The target is a zinicin-like metallopeptidase from Actinomycetes, possibly a single domain of it.

Target sequence: MARSRSQRFDALVLEALEPIEQRWHAELTQLDVAVDEVPEVTTTAAEKVVWDDDVVVDANVPLARLVPAGVDRRGLPTRARIVLYRRPLEARARDGTDMADLLHDVLIEQVATYLGLDPDVIEGQ

Starting nanobody, numbered sequentially along the chain: QVQLQESGGGLVQAGGSLRLSCAVSGITFSTYLMYWYRQAPGKQRELVAIIFRSGLKFYADSAKGRFTISRDNTKNTVYLQMDNLKPEDTAVYYCNAMTPSGDYWGQGTQVTVSS

This is the structural model for those sequences.
């Protein structure tokens, strides 16, 4: 399968997500995962409830962010979402870190934050 | 016999919406991840979205904020709601199930977005 850089990234995210989802599927029914190229700040305050520490950072560069569930401007429920930032993650991986291991660690941290559990519990035995 | 059948494609003006469906038979639908891919002329097939058996959803960057994947396990059907369509969304859209016994693809449904 010929793959662009974006397609290769998506495949690695899927690979990292699958064992987490398999183990935690009942608890993850209301969670989305998405990819953005770079961090953005264009969301309204109502849709972006969080100014807290739900961001995974490396050297002050966001790698991922957990956006909590909430409501849209029509009052309808919105799902929680882990947003992965592709370009920062790729940059970190070129710095000697294996991309698969990096994605696994970031997703474990974000799922742990979502569930309110220790990352070691999410990874399990 | 595994069979995946896409439907819902067509010609639509930019800014419009389409809802694609993929009816699945021959496997235990509720136990597998379901995928939407697309392929534009002269381009590589690319992932659009994945839905896990739990309802966990993954969206590729090209789909964020405009497309919604969903599944109905009682009808053995996966859906792709496509909103605010753009000419660059023009492609054949395929559903896919990757299982231990095989990698199964539908025949595809053409989506054409005119400017």
């Amino acid at each position: 399968m010929a793959r662009s850089r974006s397609q290769r990234f998506d495949a690695l995210v899927l690979e990292a997500l699958e064992p987490i989802e398999q183990r935690w599927h009942a608890e993850l029914t209301q969670l989305d995962v998405a990819v953005d190229e770079v961090p953005e700040v264009t969301t309204t305050a109502a849709e972006k409830v969080v100014w807290d520490d739900d961001v995974v950072v490396d050297a002050n560069v966001p790698l991922a962010r957990l956006v909590p569930a909430g409501v849209d401007r029509r009052g309808l429920p919105t799902r929680a979402r882990i947003v992965l930032y592709r370009r920062p993650l790729e940059a970190r991986a070129r710095d000697g870190t294996d991309m698969a291991d990096l994605l696994h660690d970031v997703l474990i941290e974000q799922v742990a934050t979502y569930l309110g559990l220790d990352p070691d519990v999410i990874e399990g035995q | 016999q595994v069979q995946l059948q896409e439907s819902g494609g067509g010609l639509v003006q930019a800014g419009g919406s389409l809802r694609l469906s993929c009816a699945v038979s021959g496997i235990t639908f509720s136990t597998y991840l379901m995928y939407w891919y697309r392929q534009a002329p002269g381009k590589q097939r690319e992932l659009v979205a994945i839905i896990f058996r739990s309802g966990l959803k993954f969206y590729a960057d090209s789909a964020k904020g405009r497309f919604t994947i969903s599944r109905d396990n009682t009808k053995n059907t996966v859906y792709l709601q496509m909103d605010n369509l753009k000419p660059e969304d023009t492609a054949v859209y395929y559903c896919n199930a990757m299982t231990p016994s095989g990698d199964y693809w539908g025949q595809g449904t053409q989506v054409t977005v005119s400017s």

All structures and binding effects described here were computed, not measured.

## Candidate 1: L33I and F58L

Swapping L33I in the nanobody's CDR1 and F58L in CDR2 lowered computed binding. L33 had only grazed the target's E18, whereas F58 had rested against its D10, V13, V33 and V35. Leucine may have been too small for that patch, but the model could not place this candidate reliably, and the two swaps could not be separated.

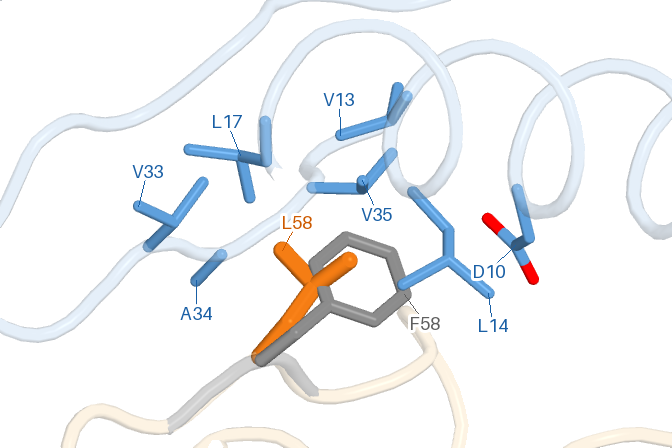
F58L laid onto the earlier pose near the target's D10, V13, V33 and V35, with the old side chain gray, the new one orange and target residues blue. Throughout, dashed lines are the polar contacts of just the one model drawn; the discussion ignores those that don't recur across predictions.

## Candidate 2: G102S

With G102S in CDR3, the nanobody was predicted to bind better, and it became the current lead. Neither glycine nor serine touched the target steadily, so any effect was probably indirect, perhaps through a less flexible loop. Elsewhere, the binder's L47 met the target's D10, K57 gained a backbone hydrogen bond to the target's L31, and Y59 settled against the target's A34. The binder's K64 lost its salt bridge to the target's D36.

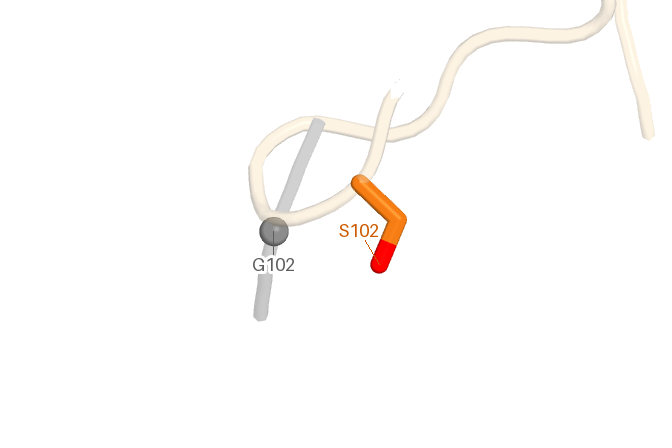
G102S, with no target residue close enough to be drawn.

## Candidate 3: F52Y and Y59I

The CDR2 swaps F52Y and Y59I were expected to hurt badly. F52 had leaned on the target's helical L14, L17 and E21. Y59 had covered the target's D32 and A34 while its backbone bonded to V33 and V35, like neighboring strands in a sheet. An added hydroxyl at 52 or a lost ring at 59 could have been responsible, though no trustworthy pose emerged.

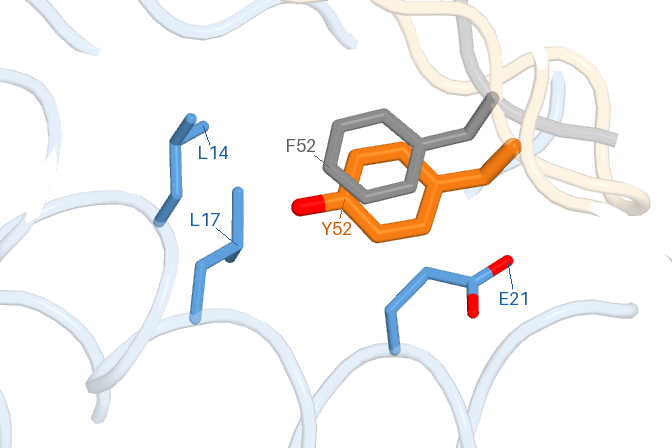
F52Y beside the target's L14, L17 and E21.

## Candidate 4: S54T

Computed binding fell sharply with S54T alone. This CDR2 serine had hydrogen-bonded to the target's E21 and nestled against its H25. Threonine keeps the hydroxyl but adds a methyl group, which may have crowded the site or turned the hydroxyl away. Its placement was too uncertain to tell.

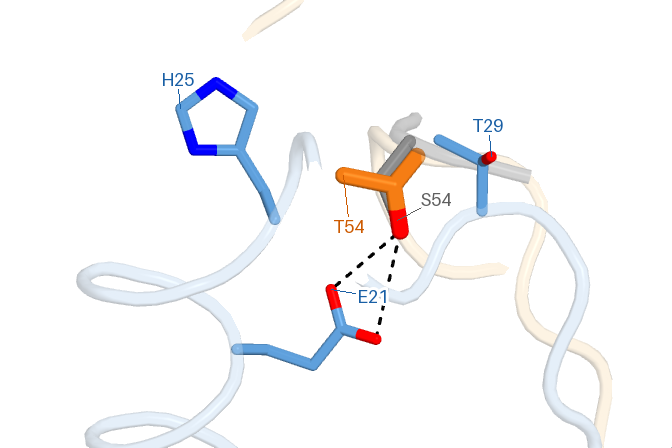
S54T near the target's E21, H25 and T29.

## Candidate 5: L56T

Another CDR2 swap, L56T, was predicted to bind much more weakly. The leucine had fitted among the target's L17, E21, L28 and L31, a largely hydrophobic pocket between helix and strand. The model found no dependable binding position, but a shorter, more polar threonine would plausibly fill that pocket poorly.

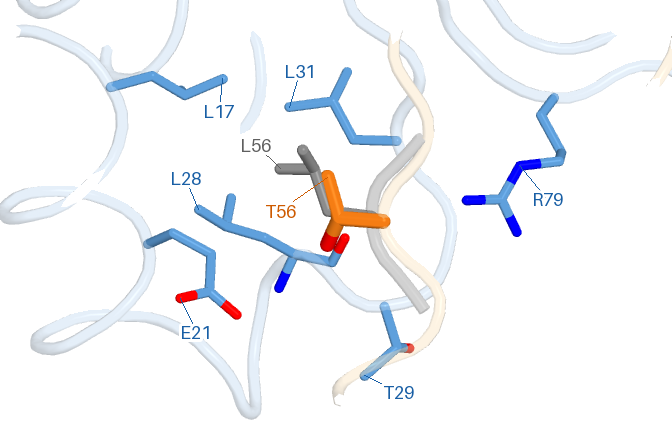
L56T laid onto the earlier pose, near the target's L17, E21, L28 and L31.

## Candidate 6: K57R and F58T

Combining K57R and F58T in CDR2 sent computed binding far down. K57 had lain against the target's D32 and R79, its backbone bonded to L31 and V33. F58 had spanned the target's D10, V13, L14, V33 and V35. Arginine preserves a positive charge while threonine gives up an entire ring, making F58T the likelier cause, although the resulting pose was unreliable.

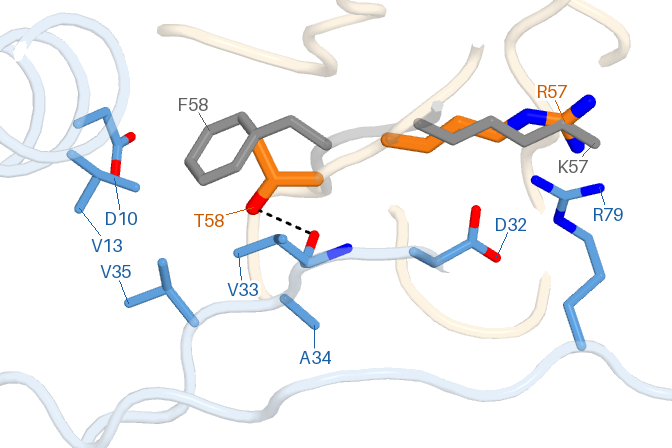
K57R and F58T near the target's D10, V13, D32, V33, V35 and R79.

## Candidate 7: K57R and D103S

Paired with D103S in CDR3, K57R was predicted to bind far more tightly, and both swaps joined the current lead. R57 kept the lysine's contacts and added a salt bridge to the target's D32, despite remaining near the target's positive R79. Arginine's broad charged tip suits such pairing with aspartate. The binder's L47 let go of the target's D10.

Position 103 made no steady contact before or after, though removing its negative charge may have suited this acidic target. Neither swap could claim the gain alone, but the result strengthened the suspicion against F58T in candidate 6.

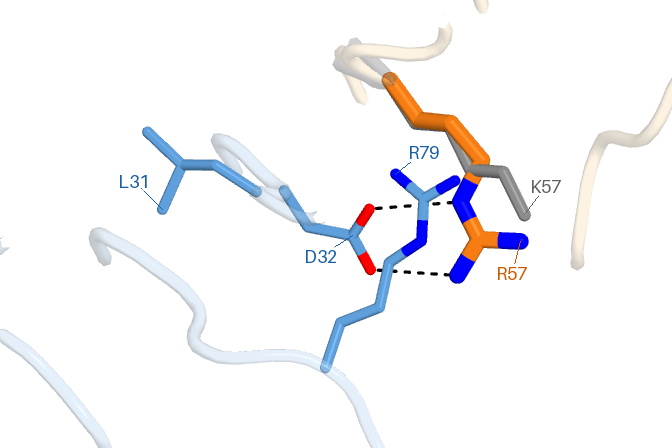
K57R with the target's L31, D32 and R79.

## Candidate 8: Y35F and F52S

Y35F in CDR1 together with F52S in CDR2 was expected to hurt considerably. The binder's Y35 had no lasting target contact, while F52 had pressed against the target's L17 and E21. Serine could hardly cover the same stretch of helix, which suggested that the lost ring mattered, but the model could not settle on a complex.

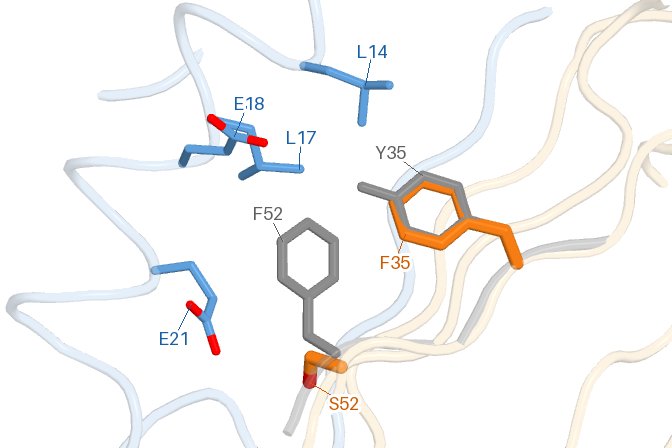
F52S and Y35F laid onto the earlier pose, near the target's L14, L17, E18 and E21.

## Candidate 9: Y59G

The CDR2 swap Y59G was predicted to bind far worse. Glycine retained both backbone hydrogen bonds to the target's V33 and V35 but lost the packing against D32 and A34. Strand pairing alone was apparently insufficient. The tyrosine ring probably added useful contact, and glycine may also have loosened the binder's strand.

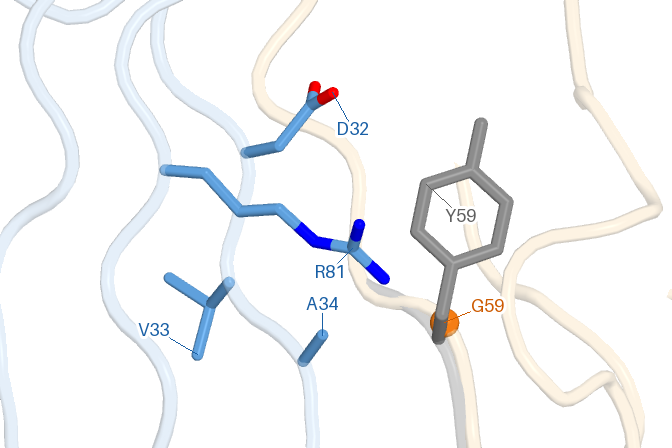
Y59G beside the target's D32, V33, A34 and R81.

## Candidate 10: Y35I and F58V

Computed binding dropped steeply when Y35I in CDR1 accompanied F58V in CDR2. I35 just brushed the target's L14, and V58 only skimmed its L17 and V33, a fraction of the phenylalanine's footprint. The binder's L56 also lost the target's L28, and Y59 lost the target's D32 and A34. A few new contacts, including the binder's F52 with the target's L14, did not compensate. An underfilled site at 58 seemed the simplest explanation.

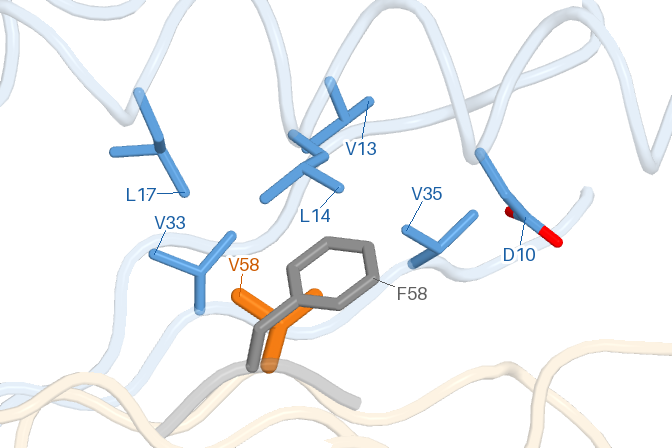
F58V near the target's D10, V13, L14, L17, V33 and V35.

## Candidate 11: Y35L

On its own, Y35L in CDR1 left computed binding about the same, and the current lead stayed. Neither side chain held a steady target contact. Nearby, the target's L14 traded contact with the binder's F58 for F52, and the binder's S54 engaged the target's E21 more closely. Tyrosine thus looked dispensable at 35, pointing toward the accompanying swaps in candidates 8 and 10.

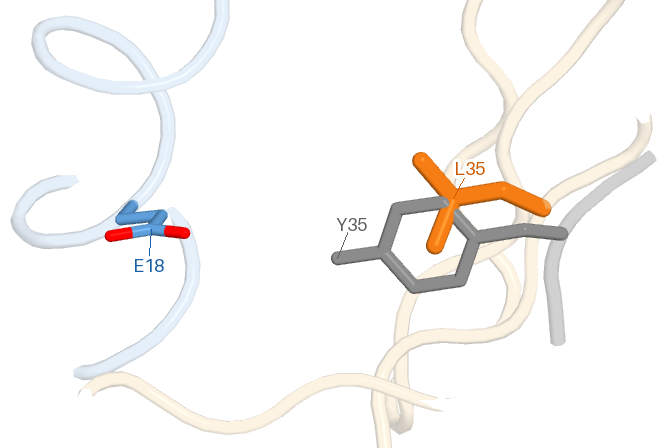
Y35L with the target's E18.

## Candidate 12: Y59R

Y59R in CDR2 was predicted to bind much more weakly. Arginine preserved the backbone bonds and the contact with the target's A34, but lost D32 and brought a positive charge near the target's R81. A new salt bridge from the binder's framework D61 to the target's R86 did not rescue it. As with glycine, the missing ring probably mattered, here perhaps compounded by repulsion.

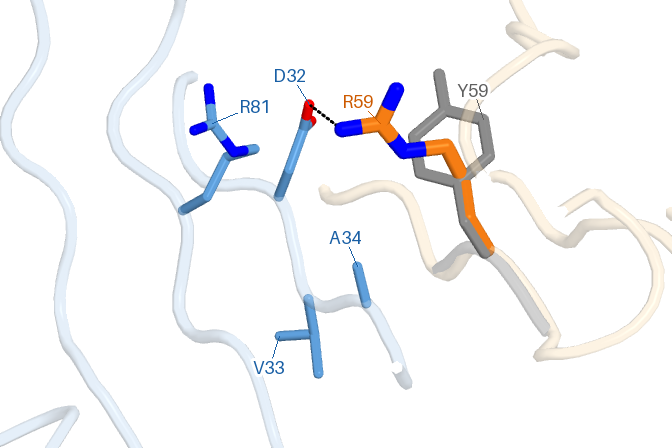
Y59R beside the target's D32, V33, A34 and R81.

## Candidate 13: F52R and R57E

Two CDR2 swaps, F52R and R57E, drove computed binding far down. The first put a charge where a ring had met the target's L17 and E21. The second replaced the salt-bridge partner of the target's D32 with another acid. Either could have been costly, and with the binding position uncertain, neither could be singled out.

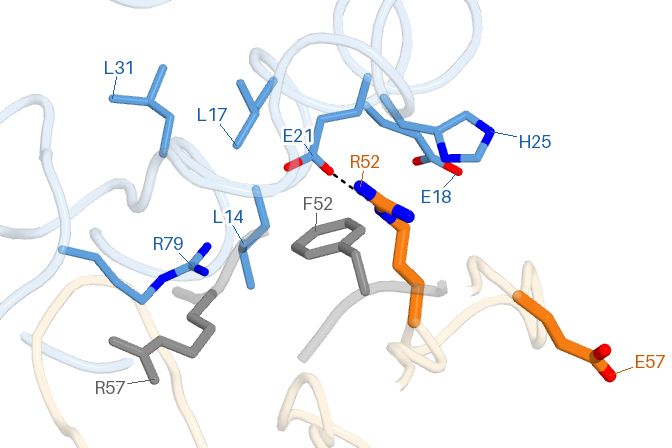
F52R and R57E near the target's L14, L17, E21, L31 and R79.

## Candidate 14: S54L and R57D

S54L with R57D, both in CDR2, was expected to hurt severely. Leucine added bulk and removed the hydroxyl that had bonded to the target's E21, while aspartate could not form a salt bridge with the target's D32. Again no credible pose emerged, and the nearby target R79 apparently did not make an acid at 57 worthwhile in this combination.

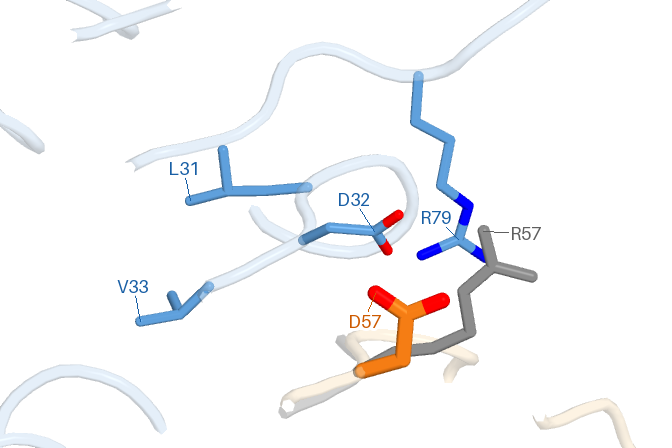
R57D laid onto the earlier pose, near the target's L31, D32, V33 and R79.

## Candidate 15: R53P

Computed binding went up with R53P in CDR2, and this candidate became the current lead. The arginine had made no steady contact, and proline only brushed the target's H25, too little to explain the gain. Proline restricts the backbone, so it may have steadied the turn between the binder's F52 and S54.

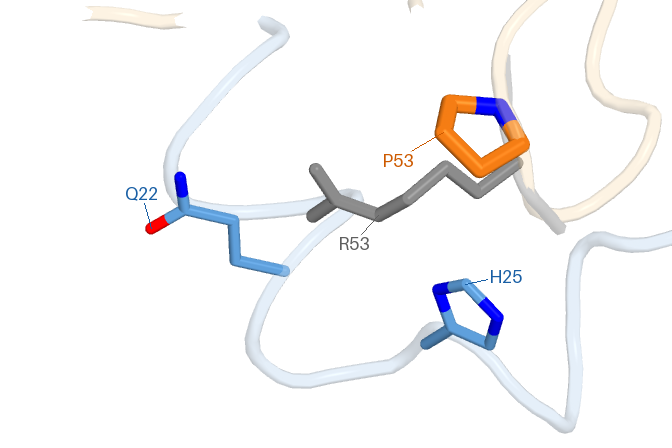
R53P near the target's Q22 and H25.

## Candidate 16: P53E and F58T

The CDR2 pair P53E and F58T was predicted to bind far worse, and the model could not position it with confidence. Glutamate replaced the proline that had grazed the target's H25, while threonine removed the ring spanning the target's helix and strand. The result matched every earlier candidate that shrank position 58, although that position was never changed alone.

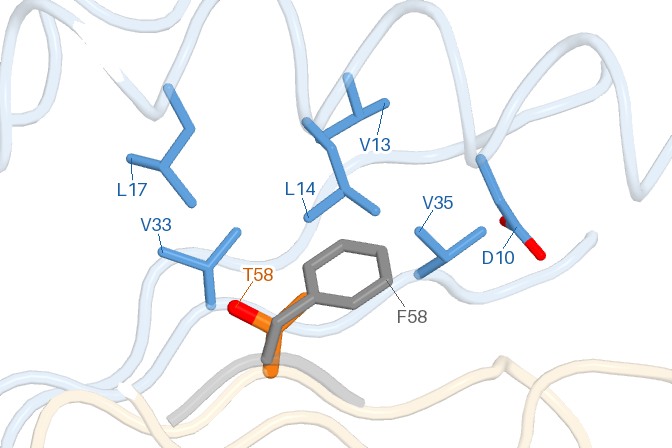
F58T laid onto the earlier pose, near the target's D10, V13, L14, V33 and V35.

## What the target wants

Candidate 15 was the best overall, carrying R53P, K57R, G102S and D103S. It was predicted to bind far better than the starting nanobody, with a confidently modelled interface.

Final sequence: QVQLQESGGGLVQAGGSLRLSCAVSGITFSTYLMYWYRQAPGKQRELVAIIFPSGLRFYADSAKGRFTISRDNTKNTVYLQMDNLKPEDTAVYYCNAMTPSSSYWGQGTQVTVSS

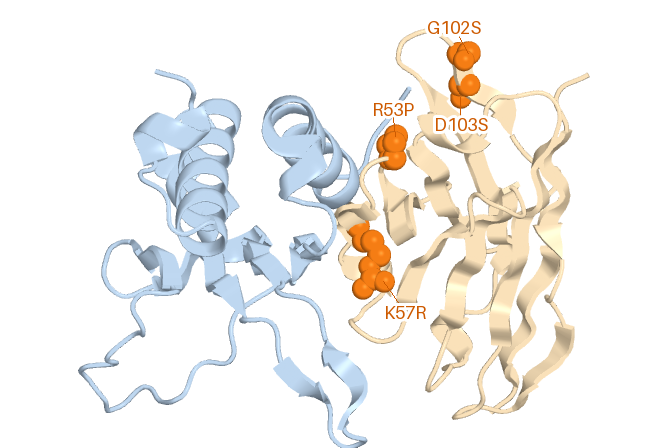
The final complex, with the target pale blue, the binder pale orange and the changed side chains as orange spheres.

The predictions favored an interface carried by CDR2, with the backbone of binder positions 57 and 59 paired to the target's L31–V35 strand. They favored large hydrophobic side chains along it: F52 on the target's helix, L56 in the pocket by the target's L17, L28 and L31, F58 between helix and strand, and Y59 over the target's D32 and A34. The preferred polar residues were a small serine at 54 for the target's E21 and arginine at 57 for its D32. Proline at 53 and serine at 102 were expected to help, probably indirectly, while D103S was only seen alongside K57R.

The predictions argued against threonine at 54 or 56 and glycine or arginine at 59. From paired swaps, and so less firmly, they also argued against replacing F52, shrinking F58 or putting an acid at 57.